# VH and VL swaps in an antibody Fv against a CoA-binding domain-containing protein

## The target surface and the starting interface

The surface covered by the binder is a patch of helices and adjoining loops that mixes oily side chains, exposed backbone and charged groups, several of them acidic. It belongs to a CoA-binding domain-containing protein from Erysipelotrichales, and the binder is an antibody Fv made of a VH and a VL chain. All structures and binding effects described here are computed, not measured.

Target sequence: MKSIDILRDFKNFAVLGATIDEEKYGFKIVQRLCEIGKTVYPISPKYEEVNSLKAYKSLLAIERPIDVVVFVINKKFASQYIAEMRELGIGFAWMQPGTYDDNLINDIQSLGITPIKDCVLIVSKEL

Starting design, VH and VL: VH: DVQLQESGPSLVKPSQTLSLTCSVTGDSVTNRYWSWIRKFPGNRLEYMGYVAVNGNVFYNPSLKSRISITRDTSKNQYYLDLNSVTTEDTATYYCANIGGDYWGQGTLVTVSA VL: DIVLTQSPATLSVTPGNSVSLSCRASQSINELLHWYQQKSHESPRLLIKAASTRMSGIPSRFSGSGSGTDFTLSINSVETEDFGMYFCQQIISENQTFGGGTKLEIK

Co-folded model of the target and the binder:
Amino acid sequence: MKSIDILRDFKNFAVLGATIDEEKYGFKIVQRLCEIGKTVYPISPKYEEVNSLKAYKSLLAIERPIDVVVFVINKKFASQYIAEMRELGIGFAWMQPGTYDDNLINDIQSLGITPIKDCVLIVSKEL
Amino acid sequence: DVQLQESGPSLVKPSQTLSLTCSVTGDSVTNRYWSWIRKFPGNRLEYMGYVAVNGNVFYNPSLKSRISITRDTSKNQYYLDLNSVTTEDTATYYCANIGGDYWGQGTLVTVSA
Amino acid sequence: DIVLTQSPATLSVTPGNSVSLSCRASQSINELLHWYQQKSHESPRLLIKAASTRMSGIPSRFSGSGSGTDFTLSINSVETEDFGMYFCQQIISENQTFGGGTKLEIK
């Protein structure tokens, strides 16, 4: 499934690494996904709110459907969220540039999760 | 509302294959990770394995040579096969989603000559 | 394998008193621990997910806490329907494991 199809066809997005710092990708991606009409769940260990949306400390804290998890975090923190995706049955991991290596991609694939290696900010311009 | 129900034999002879079915209603069998868990006499729970959304499987290493978990999307079911059973496989078998919020009622399987 | 050690094995309590059940992991599992209740002849019931998130429909007298290796399920003012088995489960690894259980029984 191509990156553009993920952004076109799915509505419910969780963003790992969400932040209130408007210069960082974790803010820009939350904002962009909202701008293109997505339901967005910011995930942050620090913040109660991002882009006027309730932020969550974990994926398991979200009681609503999640279609895609966007990774805007250092790969060393990924394993917990991959375990949570398995628990929730989430099939798509959108991996922002710099958030993965070959080992992490292999782990994600072995668990039945499809990794999407692309940038939301670039791909969303093609909508 | 997701519901799970186990079905299969209640008595299996040693050396045979234990085969169980979990029927899923309220969701597609392809939308979640689905598990088999068993509870031994004495209240010990053992996670047996799962089938993933894409059909990949995980098996508990203690069972790896004997266990098979499969699914049938047209029937909306998934299955447990446990080969070469012994009396030590006597347990109540549960199907559940991997998140643990939906469980079947459980089925007692006794392995006895 | 990640070993979960539950203590005590049996806990006798008079209804109205409060109790704490312990689950200790052999290595860090972050917050990825579930708590279940299982009454006689019933399936396990998920009470608390991810160490501290109480499931919908679970009475507020149940609460979970902890991270890393030490986890606690607290029951404030135990009621008669609370008696039964309690299990913890780690979900960080593919090879998920359960604790040995704590039996909560009437004193």
């Amino acid at each position: 499934m191509k990156s553009i199809d993920i952004l076109r066809d799915f509505k419910n997005f969780a963003v790992l690494g969400a932040t209130i710092d408007e210069e960082k990708y974790g803010f820009k991606i939350v904002q962009r996904l909202c701008e293109i009409g997505k339901t967005v769940y910011p995930i942050s260990p620090k913040y109660e709110e991002v882009n006027s949306l309730k932020a969550y400390k974990s994926l398991l804290a979200i009681e609503r459907p999640i279609d895609v998890v966007v990774f805007v975090i250092n790969k060393k923190f990924a394993s917990q969220y991959i375990a949570e995706m398995r628990e929730l049955g989430i099939g798509f991991a959108w991996m922002q540039p710099g958030t993965y290596d070959d080992n992490l991609i292999n782990d994600i694939q072995s668990l039945g999760i499809t990794p999407i290696k692309d940038c939301v900010l670039i791909v969303s311009k093609e909508l | 509302d997701v519901q799970l129900q186990e079905s299969g034999p209640s008595l299996v002879k040693p050396s045979q294959t234990l085969s169980l079915t979990c029927s899923v209603t309220g969701d597609s069998v392809t939308n979640r990770y689905w598990s088999w868990i068993r509870k031994f006499p004495g209240n010990r729970l053992e996670y047996m394995g799962y089938v993933a959304v894409n059909g990949n499987v995980f098996y508990n290493p203690s069972l790896k040579s004997r266990i098979s978990i499969t699914r049938d999307t047209s029937k909306n079911q998934y299955y447990l096969d446990l080969n070469s059973v012994t009396t030590e496989d006597t347990a109540t078998y549960y199907c559940a989603n991997i998140g643990g919020d939906y469980w079947g009622q459980g089925t007692l399987v006794t392995v006895s000559a | 394998d990640i070993v979960l050690t539950q203590s005590p094995a049996t806990l006798s309590v008079t209804p109205g008193n409060s109790v704490s059940l312990s689950c200790r992991a052999s290595q860090s599992i972050n917050e990825l621990l579930h708590w279940y209740q299982q009454k006689s002849h019933e399936s396990p019931r998920l009470l608390i997910k991810a160490a501290s998130t109480r499931m919908s429909g679970i009475p507020s007298r149940f609460s979970g806490s902890g991270s890393g290796t030490d986890f606690t399920l607290s029951i404030n003012s135990v009621e008669t329907e609370d008696f039964g088995m309690y299990f913890c489960q780690q979900i960080i690894s593919e090879n998920q494991t359960f604790g040995g259980g704590t039996k909560l029984e009437i004193k």

Residues are numbered sequentially along each chain, not by an antibody scheme. In the starting model, the VL covers the target's helical side. Leu32 and His34 of the VL meet target Gln80, Glu84 and Glu87, while VL Ile91 lies against Glu87 and hydrogen-bonds through its own backbone to target Arg86. VL Lys49 and Ala50 reach target Leu60. The VH covers Arg86 and the loop residues around it: VH Tyr33, Tyr50 and Ile98 all touch Arg86, and VH Val53, Asn54 and Asn56 sit over the stretch from Gly89 to Gly112. Each mutant below is compared with the baseline, meaning the best design up to that point.

## VH: proline in place of Ile98

Probably, proline in place of Ile98 leaves the binder binding the target more tightly. Ile98 lies in CDR-H3, where its oily side chain rests against target Arg86 and Glu87. Proline makes no steady contact with the target, and two contacts elsewhere also go: VH Tyr33 with Gly89, and the hydrogen bond from VL Gln96 to Glu87. The contacts therefore do not explain the predicted gain. One possible reason is that proline stiffens the loop. The swap is carried forward into the baseline.

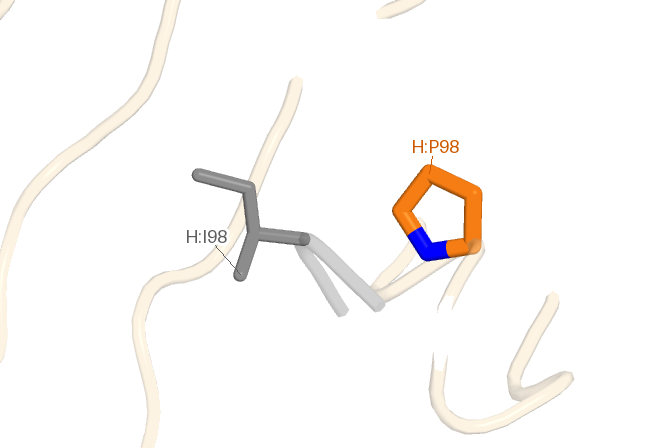
Close-up of proline in place of VH Ile98, with the old side chain in gray and the new one in orange; the old binder is laid onto the new pose, and no target residue (these are shown in blue) is close enough to be drawn. In every panel, a dashed line is a polar contact in that particular model; some don't hold up in repeat predictions, and the text doesn't count them.

## VL: threonine in place of Ile91

The predicted interaction made by the threonine variant at VL Ile91 loses a great deal of strength against the baseline. Ile91, in CDR-L3, presses its side chain against target Glu87 while its backbone hydrogen-bonds to Arg86. With threonine, the model no longer settles on a reliable placement of the binder, so no new contacts can be read. Threonine is more polar than isoleucine, and the lost oily surface probably matters here. The baseline keeps Ile91.

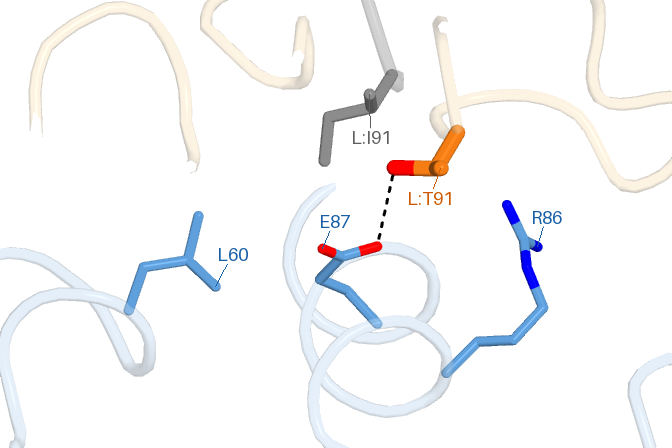
Close-up of threonine in place of VL Ile91, with target residues Leu60, Arg86 and Glu87 drawn.

## VL: leucine in place of Ile91

On this prediction, leucine in place of Ile91 would make binding weaker. The drop is plain, but smaller than with threonine. Leucine keeps both the backbone hydrogen bond to target Arg86 and the contact with Glu87, and the model even adds contacts from VL Lys49 to Leu60 and from VL Thr53 to Ala61. The contact pattern does not account for the loss. Leucine is as oily as isoleucine but branches differently, so side-chain shape may count at this position as well as oiliness. Ile91 stays.

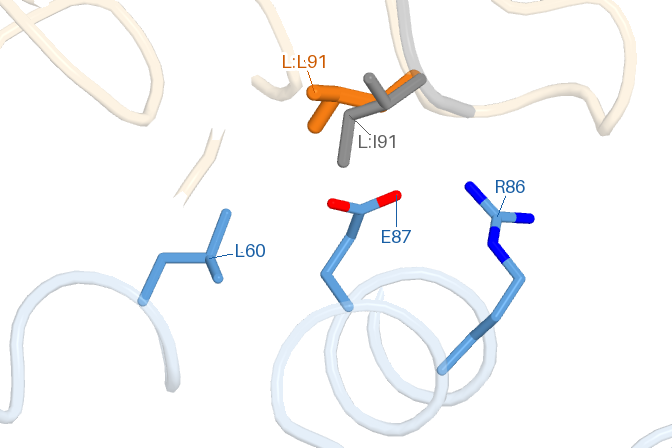
Close-up of leucine in place of VL Ile91, with target residues Leu60, Arg86 and Glu87 drawn.

## VH: aspartate in place of Asn54

The mutant with aspartate in place of Asn54 should bind the target less avidly than the baseline. Asn54 sits in CDR-H2, where its side chain hydrogen-bonds to the backbone of target Gln109 and touches Gly112. Aspartate is almost the same size and still touches Gly112, but the hydrogen bond to Gln109 is gone. The likely reason is that a neutral amide suits this stretch of backbone better than a negative charge does. The baseline is unchanged.

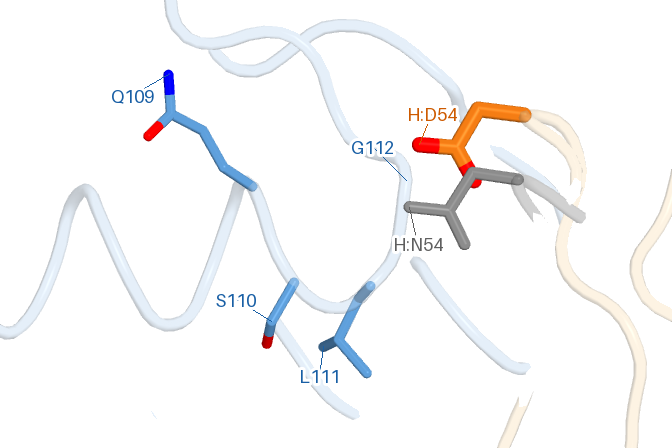
Close-up of aspartate in place of VH Asn54, with target residues Gln109, Ser110, Leu111 and Gly112 drawn.

## VL: glutamate in place of Asn30

The variant with glutamate in place of Asn30 is likely to bind the target far less avidly than the baseline. Asn30, in CDR-L1, both touches target Gln80 and hydrogen-bonds to it. With glutamate the predicted placement is no longer dependable, so the fate of that bond cannot be followed. Glutamate is longer than asparagine and brings a negative charge, and either change may disturb the pairing of two neutral amides. Asn30 is retained.

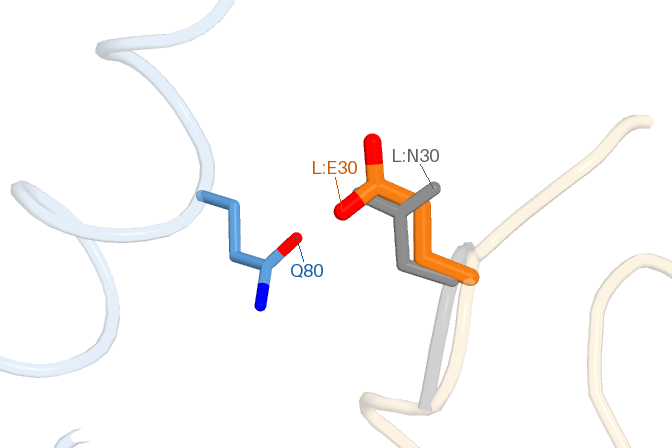
Close-up of glutamate in place of VL Asn30, laid onto the earlier design's pose, with target residue Gln80 drawn.

## VH: glutamine in place of Tyr33

In comparison to the baseline, the binder carrying glutamine in place of Tyr33 shows a predicted gain in affinity for the target. Tyr33 is in CDR-H1, resting on target Arg86 and hydrogen-bonding to Glu87. Glutamine only grazes those two residues. Around it the interface rearranges: VH Val53 now meets Gly89 and VL Gln96 hydrogen-bonds to Glu87, while VH Asn54 loses Gly112, VH Asn56 loses its bond to the backbone of Ser110, and VL Ala50 loses Leu60. With contacts both won and lost, the reason stays uncertain, though the smaller side chain may let its neighbors settle better. Glutamine joins the baseline, alongside Pro98.

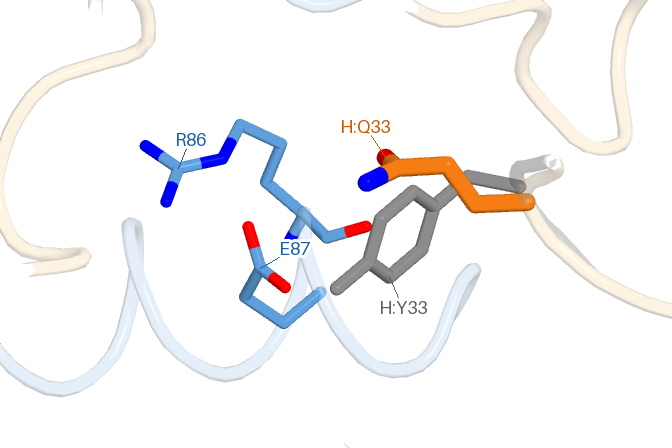
Close-up of glutamine in place of VH Tyr33, with the old binder laid onto the new pose and target residues Arg86 and Glu87 drawn.

## VL: phenylalanine in place of Leu32

Probably, phenylalanine in place of Leu32 leaves the binder binding the target much less tightly. Leu32, in CDR-L1, lies against target Gln80 and Glu84. The phenylalanine mutant has no trustworthy modelled placement. Both side chains are oily, so the likelier problem is size: the bulkier aromatic ring may not fit where leucine does. The baseline keeps Leu32.

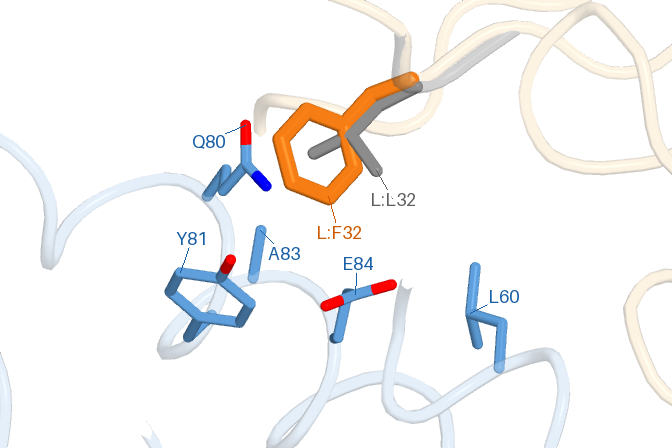
Close-up of phenylalanine in place of VL Leu32, laid onto the earlier design's pose, with target residues Leu60, Gln80, Tyr81, Ala83 and Glu84 drawn.

## VH: aspartate in place of Asn56

The predicted interaction made by the aspartate variant at VH Asn56 loses much of its strength against the baseline. Asn56, in CDR-H2, makes only light contact with target Leu111 and Gly112 in this baseline. With aspartate the model cannot place the binder reliably. Such light contact would not foretell so large a drop. The added negative charge is the obvious chemical difference, and it is probably unwelcome here. Asn56 stays.

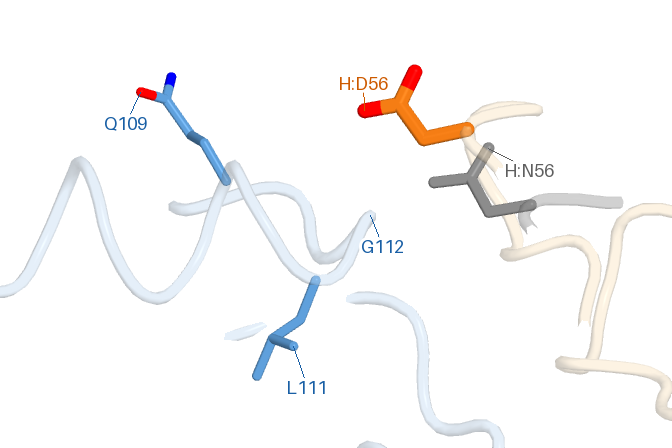
Close-up of aspartate in place of VH Asn56, with target residues Gln109, Leu111 and Gly112 drawn.

## VL: lysine in place of Gln96

On this prediction, lysine in place of Gln96 would make binding much weaker. Gln96, in CDR-L3, hydrogen-bonds to target Glu87. Lysine carries a positive charge that might be expected to suit an acidic partner, yet the model finds no dependable placement for this mutant. Opposite charge alone evidently does not secure the site in the model; lysine's greater length may be part of the trouble. Gln96 remains in the baseline.

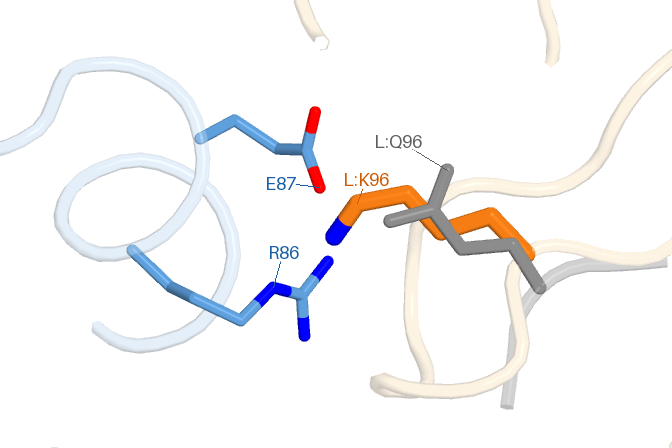
Close-up of lysine in place of VL Gln96, laid onto the earlier design's pose, with target residues Arg86 and Glu87 drawn.

## VL: alanine in place of Ile92

The mutant with alanine in place of Ile92 should bind the target far less avidly than the baseline. Ile92 is next to Ile91 in CDR-L3 and only brushes target Ala83 and Arg86. Once it is cut back to alanine, the predicted placement becomes unreliable. The slight contacts do not explain a loss of this size, but the missing oily bulk probably contributes. Ile92 is kept.

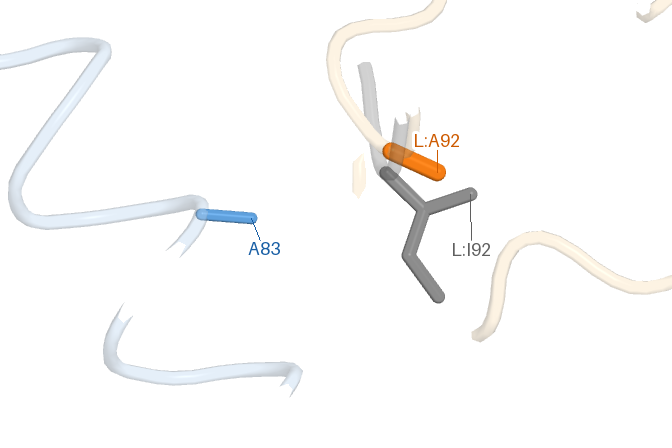
Close-up of alanine in place of VL Ile92, with target residue Ala83 drawn.

## VH: glutamine in place of Tyr50

The variant with glutamine in place of Tyr50 is likely to bind the target less avidly than the baseline. Tyr50, in CDR-H2, lies against target Arg86, and glutamine only skims it. Other contacts appear: VH Asn56 to the backbone of Ser110, VL His34 to Glu87, and VL Ala50 to Leu60. The hydrogen bond from VL Gln96 to Glu87 is lost. The gains do not make up the difference in the prediction, probably because a broad aromatic side chain covers Arg86 better than a slim amide. Tyr50 stays.

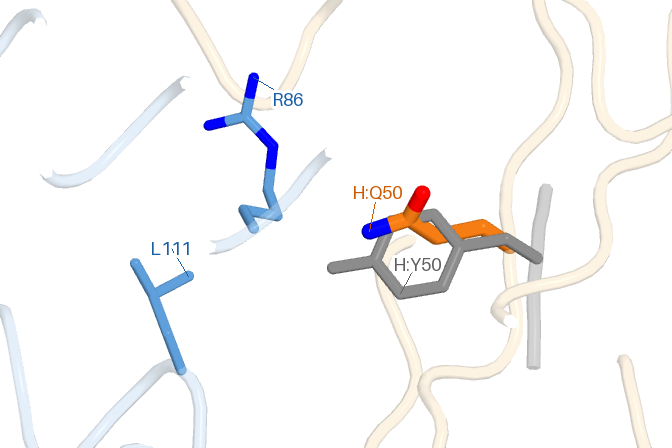
Close-up of glutamine in place of VH Tyr50, with target residues Arg86 and Leu111 drawn.

## VL: glutamine in place of Glu94

In comparison to the baseline, the binder carrying glutamine in place of Glu94 shows essentially no change in predicted affinity for the target. Glu94, in CDR-L3, rests on target Leu111, and glutamine does the same. The two side chains are close in size and differ mainly in charge, so the negative charge seems to matter little here. With no advantage shown, the swap is not carried forward.

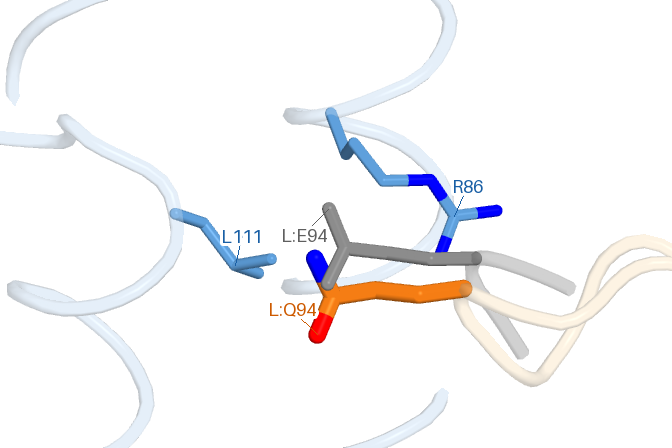
Close-up of glutamine in place of VL Glu94, with target residues Arg86 and Leu111 drawn.

## VL: glycine in place of Ala50

Probably, glycine in place of Ala50 leaves the binder binding the target less tightly. Ala50, in CDR-L2, makes slight contact with target Leu60, and so does glycine. The model even gains contacts in the VH, from Asn54 to Gly112 and from Asn56 to the backbone of Ser110. The contacts therefore offer no explanation. Glycine's greater flexibility may be a cost. The baseline keeps Ala50.

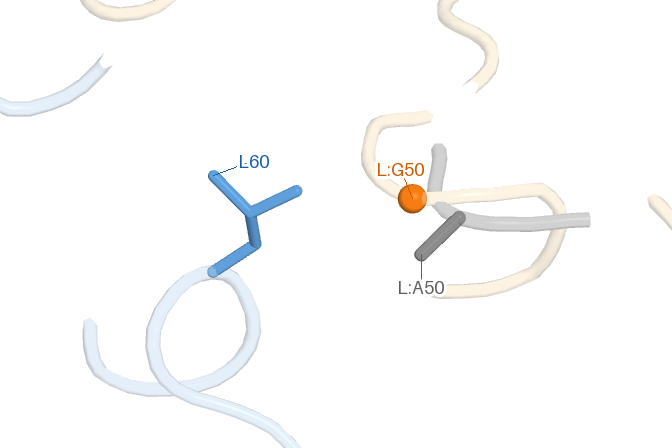
Close-up of glycine in place of VL Ala50, with target residue Leu60 drawn.

## VL: serine in place of Glu31

The predicted interaction made by the serine variant at VL Glu31 gains strength over the baseline. Glu31, in CDR-L1, just reaches target Gln80, and serine makes no steady contact at all. The gain cannot come from a new contact at this position. It may come from removing a negative charge that faces a partly acidic surface. Serine is carried forward, so the baseline now holds VH Pro98, VH Gln33 and VL Ser31.

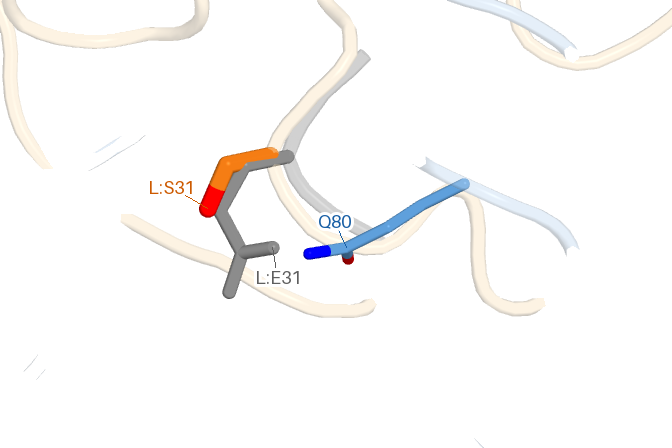
Close-up of serine in place of VL Glu31, with target residue Gln80 drawn.

## VH: glutamine in place of Gly99

On this prediction, glutamine in place of Gly99 would make binding no different, or nearly so. Gly99 follows Pro98 in CDR-H3 and has no steady contact with the target. Glutamine reaches target Leu60 and rests against it, yet the added contact brings no clear benefit. A polar side chain against an oily one is probably a weak partnership. The baseline keeps Gly99.

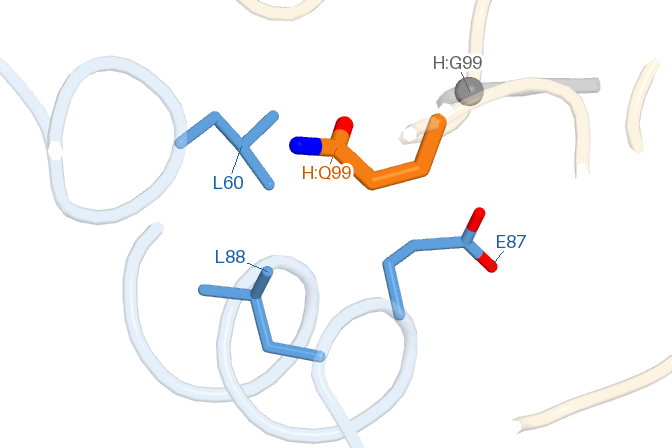
Close-up of glutamine in place of VH Gly99, with target residues Leu60, Glu87 and Leu88 drawn.

## VH: aspartate in place of Asn56, on the Ser31 baseline

The mutant with aspartate in place of Asn56 should bind the target far less avidly than the baseline, which now includes VL Ser31. Asn56 here lightly touches target Ser110, Leu111 and Gly112. Aspartate holds none of these steadily, and the hydrogen bond from VH Gln33 to Glu87 disappears as well. The same swap is predicted to be strongly unfavorable on both baselines, which fits the inference that a negative charge is unwelcome here. Asn56 stays.

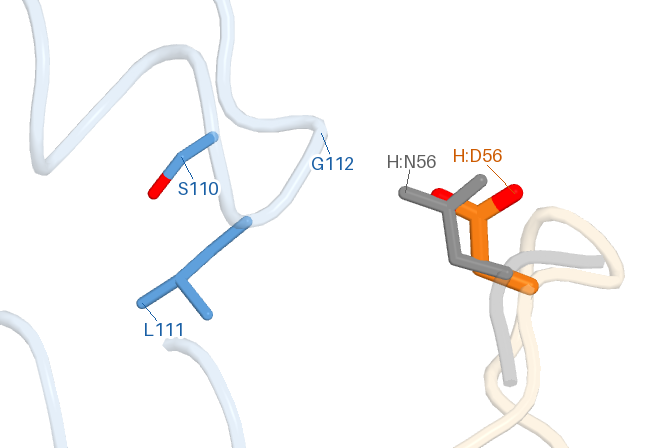
Close-up of aspartate in place of VH Asn56 on the Ser31 baseline, with target residues Ser110, Leu111 and Gly112 drawn.

## The best design

The best design carries three swaps: VH Pro98, VH Gln33 and VL Ser31. It is predicted to bind far more strongly than the starting design, and its modelled interface is well defined. VH Gln33 and VL Gln96 both hydrogen-bond to target Glu87.

Final design, VH and VL: VH: DVQLQESGPSLVKPSQTLSLTCSVTGDSVTNRQWSWIRKFPGNRLEYMGYVAVNGNVFYNPSLKSRISITRDTSKNQYYLDLNSVTTEDTATYYCANPGGDYWGQGTLVTVSA VL: DIVLTQSPATLSVTPGNSVSLSCRASQSINSLLHWYQQKSHESPRLLIKAASTRMSGIPSRFSGSGSGTDFTLSINSVETEDFGMYFCQQIISENQTFGGGTKLEIK

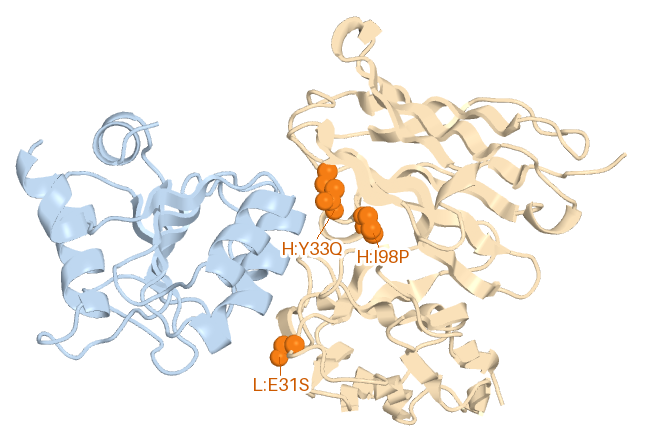
The whole final complex, with the target in pale blue, the binder in pale orange, and the side chains that differ from the start as orange spheres.

## What this target wants from a binder

The predictions favor a VL that supplies most of the fixed points. Position 91 wants isoleucine: threonine costs much and leucine costs something, even with its contacts intact. Position 92 wants more oily bulk than alanine offers. Position 32 favors leucine against Gln80 and Glu84, with phenylalanine strongly disfavored. Asn30 suits Gln80 and Gln96 suits Glu87; the charged replacements modelled there, glutamate and lysine, are both poor. Position 50 prefers alanine to glycine, for reasons the contacts leave open.

On the VH, Tyr50 is favored as an aromatic cover for Arg86, whereas position 33 does better with glutamine than with tyrosine. The same pair of side chains thus ranks in opposite order at two places that both face Arg86. Asn54 and Asn56 should stay neutral amides near the loop from Gln109 to Gly112, since aspartate is unfavorable at either.

Added negative charge is the clearest thing to avoid, at VH 54, VH 56 and VL 30, and removing it at VL 31 is predicted to help. The rule is not universal, because VL 94 accepts glutamate or glutamine equally. Nor is more contact always better: VH Pro98 and VL Ser31 improve the prediction while touching less, and glutamine at VH 99 touches more for no clear gain.